At the heart of this site is a tryptophan, a broad, flat, greasy side chain that sits on a helix of the target and offers a binder a large surface to cover. Other aromatic and aliphatic residues lie near it, and lysines and arginines surround them, so the site calls for oily contact in the middle and invites negative charge at the edges. The target is the (d)CMP kinase from a member of the Parcubacteria group, an enzyme that transfers phosphate from ATP to CMP or dCMP. The binder is a minibinder of 82 residues. Everything here, structures and outcomes alike, is computed from a model's view of the interface; nothing has been measured.

Target sequence: MNKRIAIIGISGSGKSTLSRKIAEKTRLPLFHMDTLYWKANWQAVPESEYLKAHELLVGRSEWIIEGYIDGKMANRLKNTDLVIYLDYSGFRCVWQLILRRLKYDKKNRPELPKEALERLKPSFFWMVLKGGERMGIEEAISNGNPTNLKRFYSYKQLKQFLAKEF

Starting binder sequence: EDDFEELLEEAAEKTKSPKAKKFFRKFLALYKKFKANGGHVDDDELDEYDELFEEGGNLSEKEKAELFDALYKLMKDYLYDQ

The two are predicted to dock like this:
């Protein structure tokens, strides 16, 4: 029985959607790294505070943690029963980010929040494609050396796994 | 006619790379399917485009920047102008 499940992948890979589906089936508590990262005023918390909050979360007995990871957070992967890595191509992930933004921001708003505008800029899509997030994930895997890592390069592979395991 | 379609066609005409021209036209076809499907392409369907997405990874930084400038303009117009 998996009690600690890490869901990782670059922006646009579908981690959040998958994590909600798994949480629904397993009844495990679900945590999103973005909720630890942003204060209510859309300012990022200091890195030391972010890393401390993450360490406390990983120390719990049961969890699904989805979201950002790098080499400084490898303890997440050391203490997991299952790591699901959505290892899709960068352009597939950028495409999904575009679709999500077009659907999410369908309502006409004359002024968007600064954070939403930053995520629409070419620099954000470029950041996704440069592989910095992927490099951080691979560093975390190397440092954490998880015993049960499932890496998926397509939705077909993921779908077959989910049908078998859940 | 869609401004994003014109931008992609213009980028395809300006680039000297046959690879970039082919990619831009294929990416335009996927965008047209997105619009025709009411803003959705199934995850199973996206698997069929993995070759296209790999071709995009082979583009130069300049070629990627041209594509993303076009995407940004379209998304900005779509979000602000009705």
């Amino acid at each position: 029985m998996n009690k600690r499940i890490a869901i990782i992948g670059i922006s646009g890979s579908g981690k959040s959607t998958l994590s909600r589906k798994i949480a629904e089936k397993t009844r495990l508590p679900l945590f999103h790294m973005d909720t630890l990262y942003w204060k209510a005023n859309w300012q990022a918390v200091p890195e030391s505070e972010y890393l401390k909050a993450h360490e406390l979360l990983v120390g719990r007995s049961e969890w699904i943690i989805e979201g950002y990871i790098d080499g400084k957070m490898a303890n997440r992967l050391k203490n997991t029963d299952l790591v699901i890595y959505l290892d899709y191509s960068g352009f597939r992930c950028v495409w999904q980010l575009i679709l999500r933004r077009l659907k999410y921001d369908k309502k006409n708003r004359p002024e968007l929040p600064k954070e939403a505008l930053e995520r629409l800029k070419p620099s954000f899509f470029w950041m996704v494609l440069k592989g910095g997030e992927r490099m951080g994930i691979e560093e975390a895997i190397s440092n954490g050396n998880p015993t049960n890592l499932k890496r998926f390069y397509s939705y077909k592979q993921l779908k077959q796994f989910l049908a078998k395991e859940f | 006619e869609d401004d994003f379609e014109e931008l992609l066609e213009e980028a395809a005409e300006k680039t000297k790379s046959p690879k970039a021209k082919k990619f831009f036209r294929k990416f335009l076809a996927l965008y047209k399917k997105f619009k025709a499907n009411g803003g959705h392409v199934d995850d199973d369907e996206l698997d069929e485009y993995d070759e296209l997405f790999e071709e995009g990874g082979n583009l130069s930084e300049k070629e990627k920047a041209e594509l993303f400038d076009a995407l940004y303009k379209l998304m900005k117009d779509y979000l602000y102008d009705q």

The tryptophan is the target's Trp95. In the starting design, the binder's helix 2 covers it with Phe23, Phe27, Leu30, Tyr31 and Phe34. Helix 3 brings acids, Asp43, Asp47 and Asp50, to the target's Arg92 and Lys159. Helix 4 lies along the target's Phe91, Ile98 and Trp126. Each variant below changes the incumbent, meaning the best design so far.

The first variant carries Glu61Arg, on helix 4, and is expected to be a weaker binder than the starting design. Glu61 rests against the target's Trp126, whereas the model cannot place Arg61 with confidence. A likely reason is charge: this target surface is already rich in lysine and arginine, so another positive group is poorly matched. The starting design remains the incumbent.

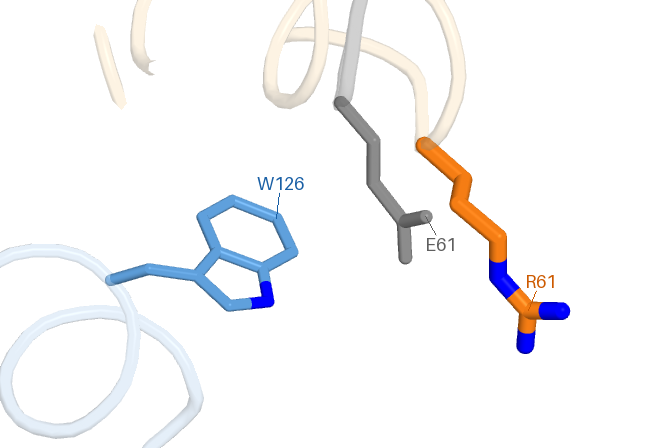
Glu61Arg on the binder, with the old side chain in gray, the new one in orange and the target's Trp126 in blue. In every panel, a dashed line is a polar contact in that particular model; only those that persist from model to model count as bonds in the text.

The next variant has Gly39Tyr, in the loop between helices 2 and 3. By the model, it is much more likely to bind, and it becomes the incumbent. Gly39 only grazes the target's Lys103; Tyr39 lies firmly against it. The whole pose shifts too: Phe24 reaches Trp95, Phe27 reaches Leu99, and Tyr31 trades Trp95 for Leu102, while Leu30 leaves Trp95 and Asp43 loses its backbone hydrogen bond to Arg92. Probably the ring helps by adding contact surface where glycine has no side chain to offer.

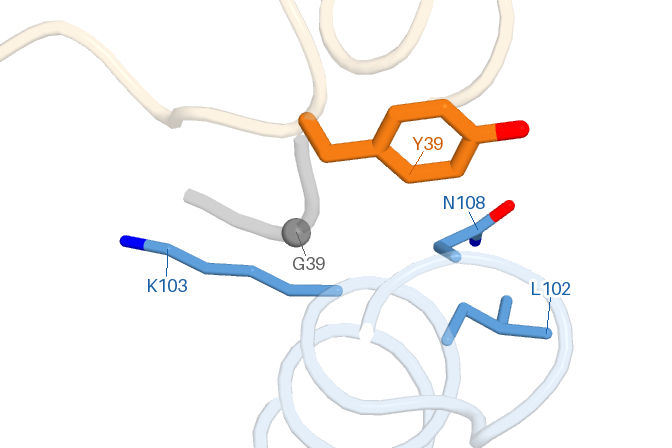
Gly39Tyr in the binder's loop, shown with the target's Leu102, Lys103 and Asn108.

Asp47Ile, on helix 3, is tried on that new incumbent. The mutation is predicted to be helpful, by a plain margin, and is carried forward. After the earlier shift, Asp47 has only a light touch on the target's Lys156. Ile47 instead settles against Tyr155, and nearby Asp43 now contacts Tyr155, hydrogen-bonds to it and forms a salt bridge with Lys159. Some contacts go: Phe24 with Trp95, Phe27 with Leu99, and the Tyr78 hydrogen bond to Asp105. The gain may reflect an oily side chain suiting the face of a tyrosine.

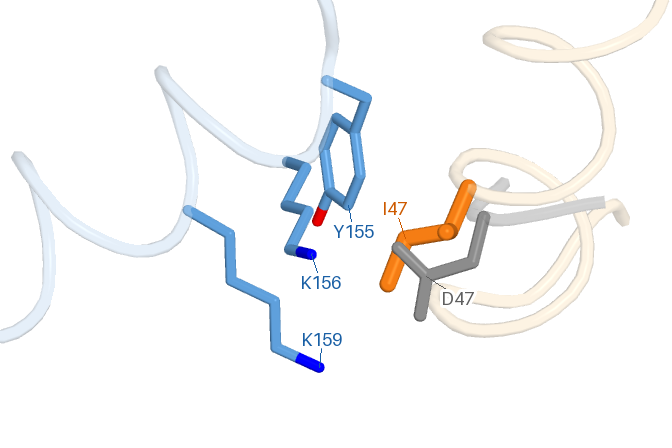
Asp47Ile on helix 3, shown with the target's Tyr155, Lys156 and Lys159.

Tyr80Asp, near the end of helix 4, gives a variant predicted to bind far worse. Tyr80 makes only slight contact with the target's Leu120, and Asp80 makes none that lasts. Elsewhere, Tyr31 leaves Leu99 and Tyr72 leaves Phe125, though Tyr39 gains Lys106 and Tyr78 regains its hydrogen bond to Asp105. These modest changes don't account for so large a drop. Tyr80 stays.

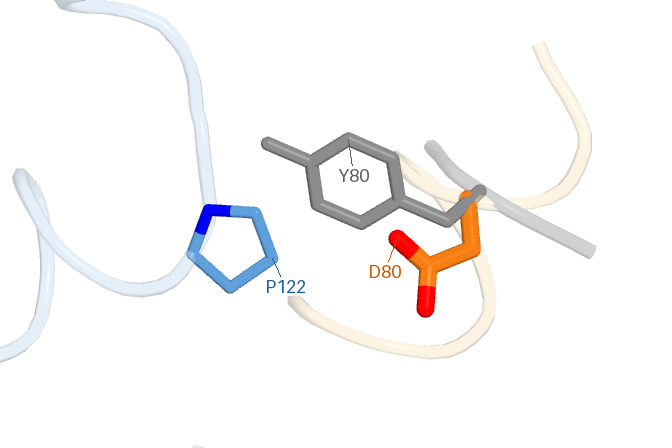
Tyr80Asp on helix 4, shown with the target's Pro122.

Now the loop position again, with Tyr39Trp. The mutation is predicted to be very harmful, so the incumbent keeps its tyrosine. Trp39 still lies against the target's Lys103, but the backbone hydrogen bond that residue 39 made to Lys103 is gone. So are Ile47's contact with Tyr155 and Leu46's backbone hydrogen bond to Arg92, while Tyr49 exchanges its hydrogen bond to Trp95 for one to the backbone of Arg92. Perhaps the larger ring system simply fits less well here, since aromatic contact with the lysine survives.

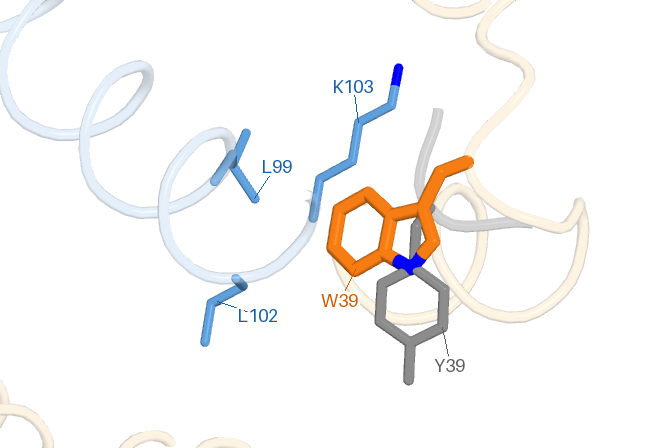
Tyr39Trp in the loop, shown with the target's Leu99, Leu102 and Lys103.

Phe4Met/Tyr49Glu/Phe68Gly changes helices 1, 3 and 4 together, and this variant is much less likely to bind, by the model. Met4 keeps Phe4's contact with the target's Leu102. Tyr49, which touches Arg92, Trp95 and Gln96 and hydrogen-bonds to Trp95, becomes a glutamate that forms a salt bridge with Arg92. Phe68, set among Val94, Phe125, Trp126 and Leu129, becomes a glycine that only skims that area. Lost aromatic surface is a plausible cause, but the trio can't say which mutation matters most. None is kept.

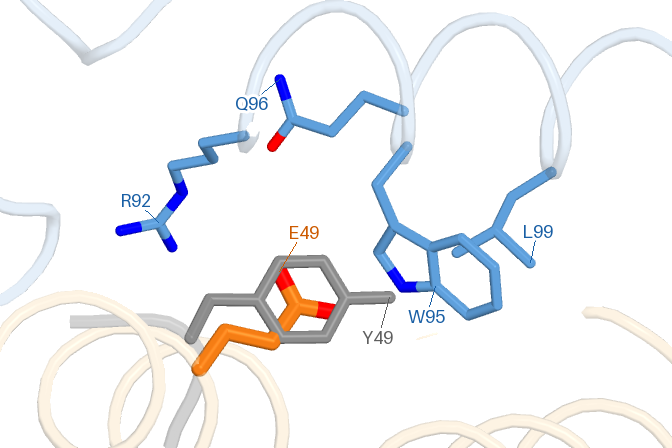
Tyr49Glu on helix 3, shown with the target's Arg92, Trp95, Gln96 and Leu99.

Glu54Asp, on helix 3, shortens an acid by one carbon, and the variant is expected to be a weaker binder, by a plain margin. The contacts suggest the opposite. Glu54 has no steady partner, whereas Asp54 hydrogen-bonds to the target's Ser89; Tyr39 also gains Lys106, and Tyr80 a hydrogen bond to the backbone of Leu120. Nothing in the pose explains the result, a reminder that extra contacts don't guarantee a better prediction. Glu54 remains.

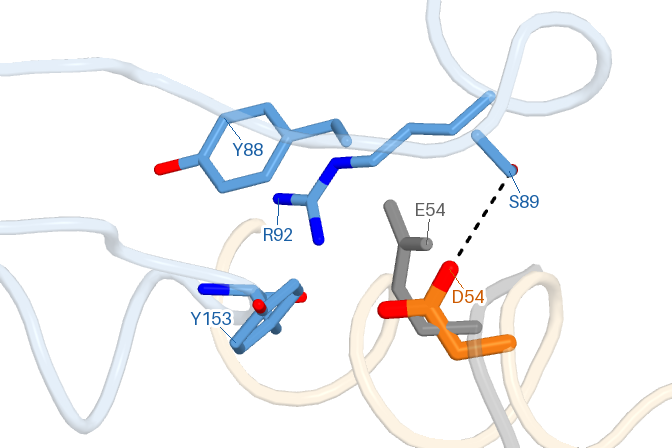
Glu54Asp on helix 3, shown with the target's Tyr88, Ser89, Arg92 and Tyr153.

The same mutation returns in company as Tyr49Trp/Glu54Asp/Tyr72Phe, a variant predicted to bind far worse than the incumbent. Trp49 keeps the target's Trp95 and adds Leu99, but gives up Arg92, Gln96 and the hydrogen bond to Trp95. Phe72 loses Tyr72's hydrogen bond to the backbone of Leu120 and moves from Pro122 and Phe125 to Trp126. This time Asp54 finds no partner. Losing the polar hydroxyl at both tyrosines may contribute, alongside the harm already predicted for Glu54Asp alone. The incumbent is unchanged.

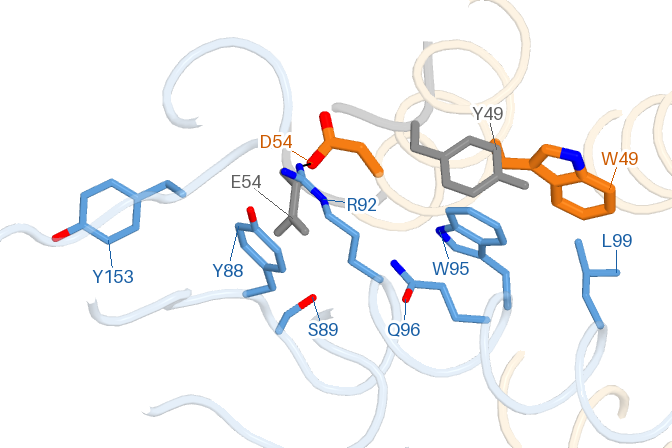
Tyr49Trp and Glu54Asp on helix 3, shown with the target's Tyr88, Ser89, Arg92, Trp95, Gln96, Leu99 and Tyr153.

Phe27Leu/Phe34Gln/Phe53Tyr alters three aromatic positions on helices 2 and 3, and is predicted to be harmless: about level with the incumbent, which therefore stays. Leu27 keeps the target's Trp95 and adds Phe91. Gln34 only brushes Trp95 and Leu99, and Tyr53 keeps Phe91 and Arg92 but drops Trp95. The pose shifts, bringing Phe4, Leu8 and Tyr31 onto Trp95, while Tyr49 leaves Arg92 and Gln96. Those new oily contacts possibly offset the losses; the separate effects remain unknown.

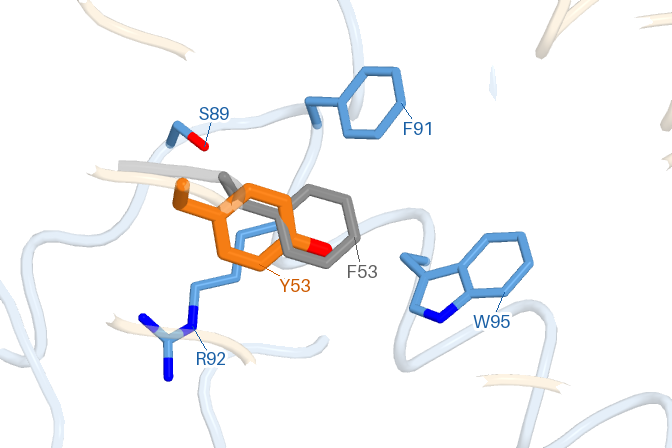
Phe53Tyr on helix 3, shown with the target's Ser89, Phe91, Arg92 and Trp95.

His40Glu/Gly56Val/Leu79Gln touches the loop, helix 3 and helix 4. The variant is predicted to bind better, by a plain margin, and all three mutations are carried forward. His40 and Gly56 have no steady contacts; Glu40 forms a salt bridge with the target's Lys103, and Val56 rests on Phe91. Gln79 gives up Leu79's contact with Arg101 and backbone hydrogen bond to Lys106, and meets Pro122 instead. In the shifted pose, Leu71 and Tyr72 reach Trp126. An acid beside a lysine and an added oily side chain are sensible sources of the gain, but the credit can't be divided.

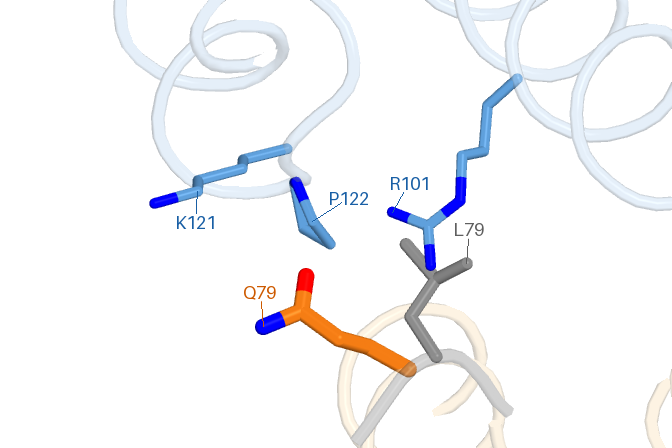
Leu79Gln on helix 4, shown with the target's Arg101, Lys121 and Pro122.

Against this new incumbent, Val41Trp/Asp43Gly/Leu67Tyr is expected to be a much weaker binder. Trp41 gains contact with the target's Gln96 and Leu99 and a hydrogen bond to Gln96, and Tyr67 keeps Leu67's place on Phe91. Gly43, however, hardly meets Tyr155, where Asp43 has a hydrogen bond as well as a salt bridge with Lys159. Leu30 also leaves Trp95, and Tyr49 loses its hydrogen bond there. Removing the acid's side chain may hurt, but the trio doesn't isolate it. All three mutations are dropped.

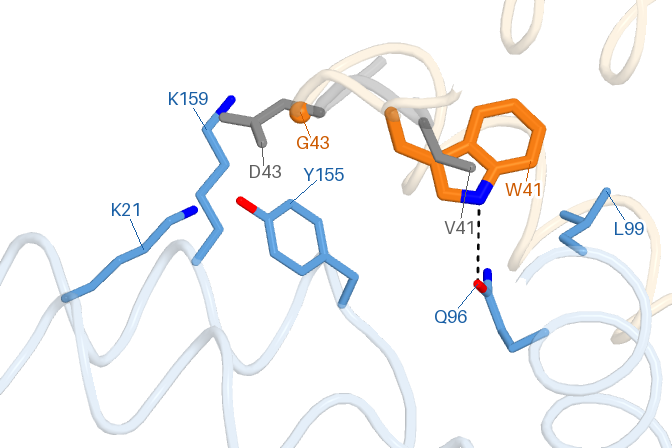
Asp43Gly and Val41Trp, shown with the target's Lys21, Gln96, Leu99, Tyr155 and Lys159.

Glu1Ser/Phe68Gly/Gln79Lys comes out level with the incumbent, so the set is predicted to be harmless and isn't adopted. Residue 1 has no steady contact either way. Gly68 merely skims the target's Phe91, Phe125, Trp126 and Leu129, most of which Phe68 covers properly, and Lys79 swaps Pro122 for faint contact with Arg101 and Asp105. Phe34 gains Lys103, yet Leu30 leaves Trp95. The contacts don't show why the balance holds. Still, Phe68Gly is tolerated in this setting, so it may not be the main culprit in the earlier trio.

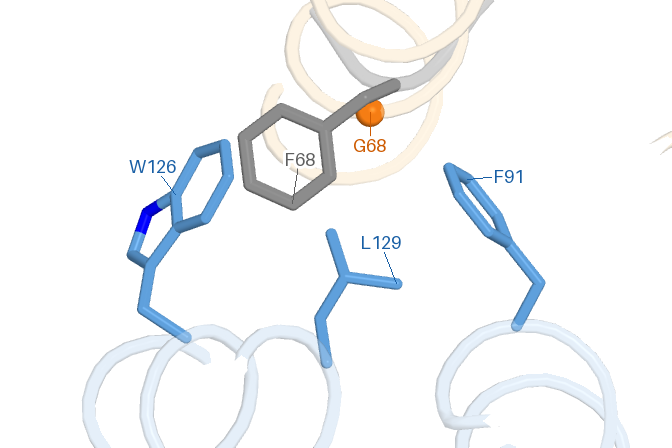
Phe68Gly on helix 4, shown with the target's Phe91, Trp126 and Leu129.

Ile47Arg/Asp50His/Leu71Glu is predicted to bind far worse. Arg47 finds no steady partner in place of Ile47's contact with the target's Tyr155. His50 keeps Tyr155 but loses Asp50's salt bridge with Arg92 and its hydrogen bonds to the backbone of Tyr155 and Lys156. Glu71 leaves Ile98 and Trp126 for Ser89, Gly90 and Phe91, in a pose so different that contacts are hard to compare one by one. Losing an acid beside Arg92 is one likely contributor among three. The incumbent stands.

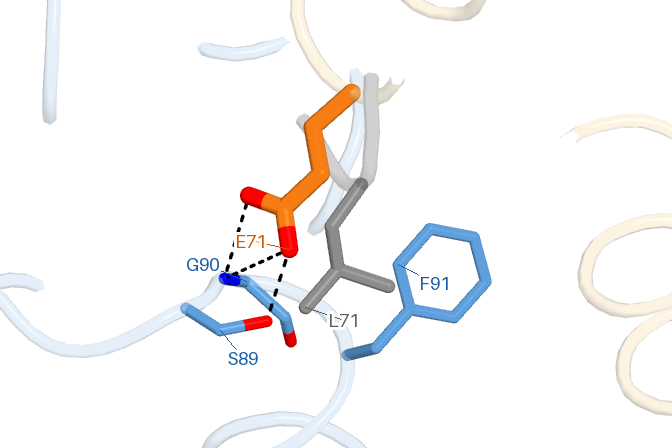
Leu71Glu on helix 4, shown with the target's Ser89, Gly90 and Phe91.

Tyr39His/Asp43Gly/Val56Thr is less likely to bind, by the model, and the difference is plain. His39 still meets the target's Lys103 and Lys106 but not Lys107. Gly43 again forfeits the polar contacts with Tyr155 and Lys159, and Thr56 keeps Val56's place on Phe91. Leu71 pulls away from Ile98 and Trp126, though Tyr31 gains Trp95. The smaller ring at 39 and the missing acid at 43 are both reasonable suspects, and neither is isolated. No change is kept.

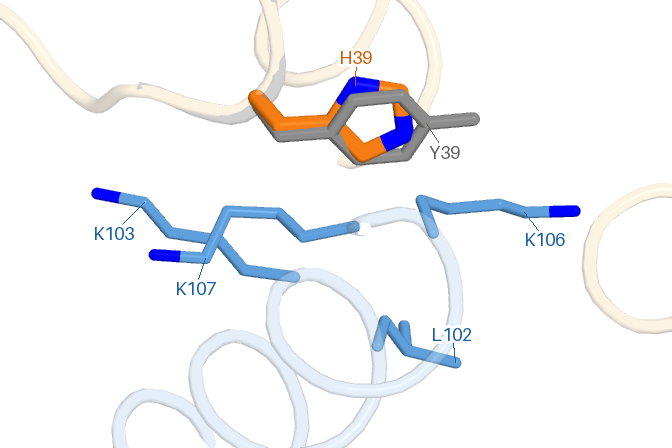
Tyr39His in the loop, shown with the target's Leu102, Lys103, Lys106 and Lys107.

Asp43Asn tests position 43 alone, and is predicted to be harmless, neither better nor worse than the incumbent. Asn43 still touches the target's Tyr155 but loses the hydrogen bond to it and the salt bridge with Lys159. Asparagine is close to aspartate in size and still polar, which may be enough here; the charge itself seems dispensable to the model. Asp43 is retained.

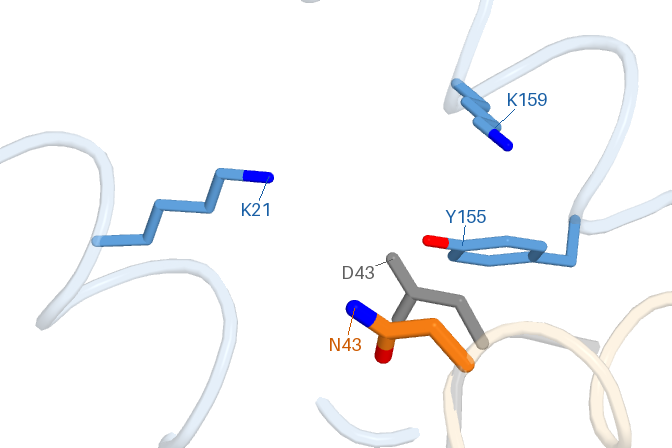
Asp43Asn on helix 3, shown with the target's Lys21, Tyr155 and Lys159.

Asp2Thr/Asp50His/Leu71Val is expected to be a far weaker binder. Asp2's faint contact with the target's Lys106 disappears. His50 once more keeps Tyr155 while losing the salt bridge with Arg92 and the backbone hydrogen bonds, and the smaller Val71 only brushes Ile98, no longer reaching Trp126. Asp43 and Leu30 also lose contacts. Replacing the acid near Arg92 again looks costly, though Leu71 changes in both variants that carry Asp50His. The incumbent is untouched.

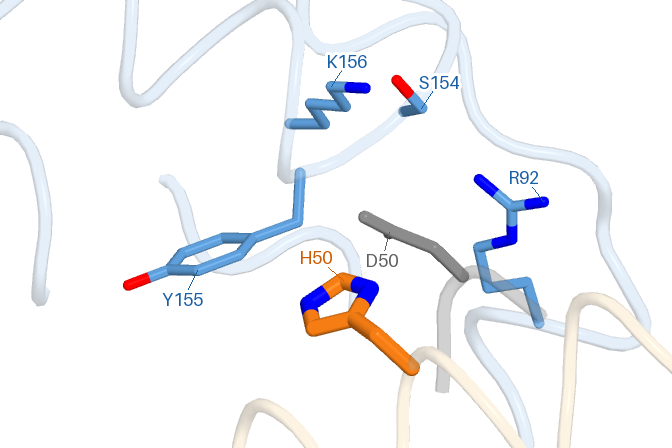
Asp50His on helix 3, shown with the target's Arg92, Ser154, Tyr155 and Lys156.

Glu40Asp keeps the charge in the loop but shortens the side chain, and the model sees no real difference in binding. Asp40 has no steady partner, so the salt bridge with the target's Lys103 is lost without a predicted penalty. Perhaps a negative charge near the lysines is enough, even without a close pairing. Glu40 stays.

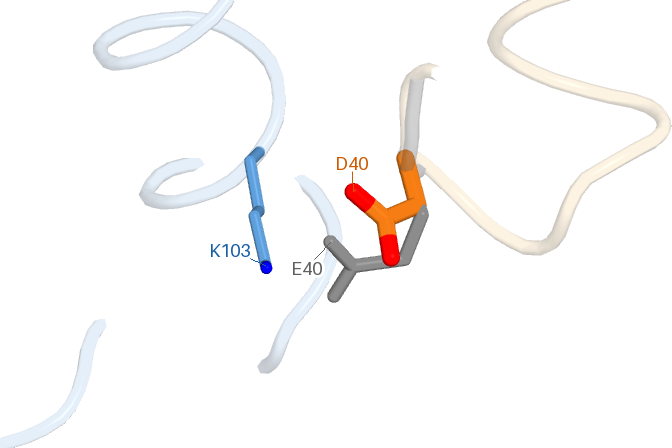
Glu40Asp in the loop, shown with the target's Lys103.

Gln79His, on helix 4, is likewise predicted to be harmless, with no gain to carry forward. His79 keeps the contact with the target's Pro122 and adds a hydrogen bond to Arg101, while Met75 loses Trp126. One contact gained and another lost may roughly cancel.

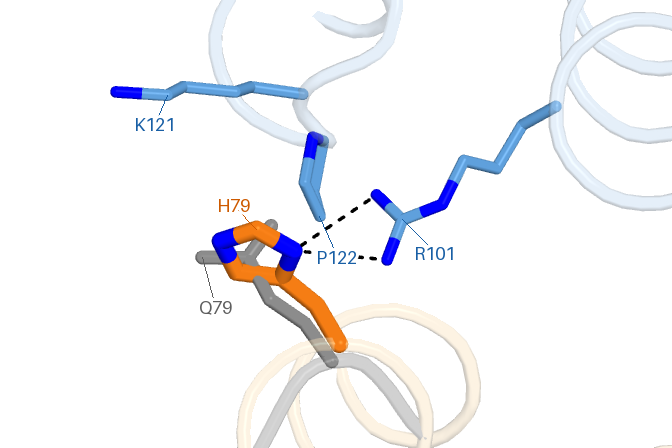
Gln79His on helix 4, shown with the target's Arg101, Lys121 and Pro122.

The best design overall is therefore the incumbent carrying Gly39Tyr, Asp47Ile, His40Glu, Gly56Val and Leu79Gln, predicted to bind far better than the starting design.

Final binder sequence: EDDFEELLEEAAEKTKSPKAKKFFRKFLALYKKFKANGYEVDDDELIEYDELFEEVGNLSEKEKAELFDALYKLMKDYQYDQ

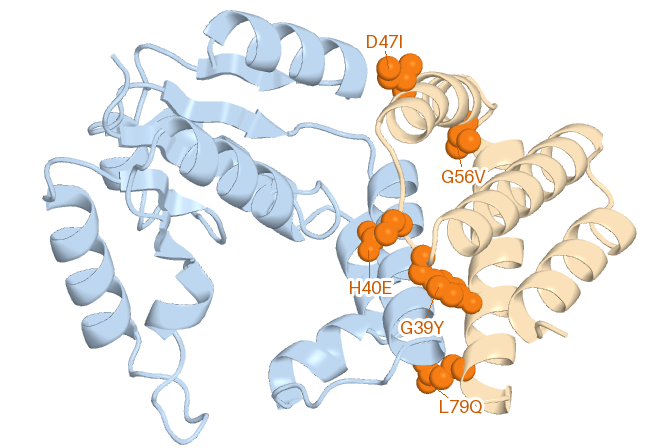
The whole final complex, with the target in pale blue, the binder in pale orange and the side chains that differ from the start as orange spheres.

What does this target want from a binder? The predictions favor an oily, largely aromatic core over Trp95 and its neighbors. In the final design, Phe4, Phe27, Leu30, Tyr49 and Phe53 meet that tryptophan, while Phe68, Leu71, Tyr72 and Met75 reach Trp126. Individual members can bend: Phe27, Phe34 and Phe53 change together without a predicted cost, and Phe68Gly appears in both a harmless set and a very harmful one.

The clearest lessons come from single mutations. Position 39 favors tyrosine against Lys103; tryptophan is predicted to be much worse, and histidine appears only in a weaker trio. Position 47 favors isoleucine beside Tyr155 over aspartate. Tyr80 and Glu54 are best left alone, though their contacts don't say why, and arginine is best avoided at 61.

Other advice is more tentative. Keep Asp50 near Arg92 and Tyr49 on Trp95, since every variant that changes either is predicted to be far worse, always with other mutations present. At 43, aspartate and asparagine score alike, while glycine occurs only in losing sets. At 40, either acid serves, and at 79, glutamine and histidine are equivalent. Above all, a new hydrogen bond or salt bridge isn't proof of progress: here, several arrive with no predicted benefit, and some go without a predicted loss.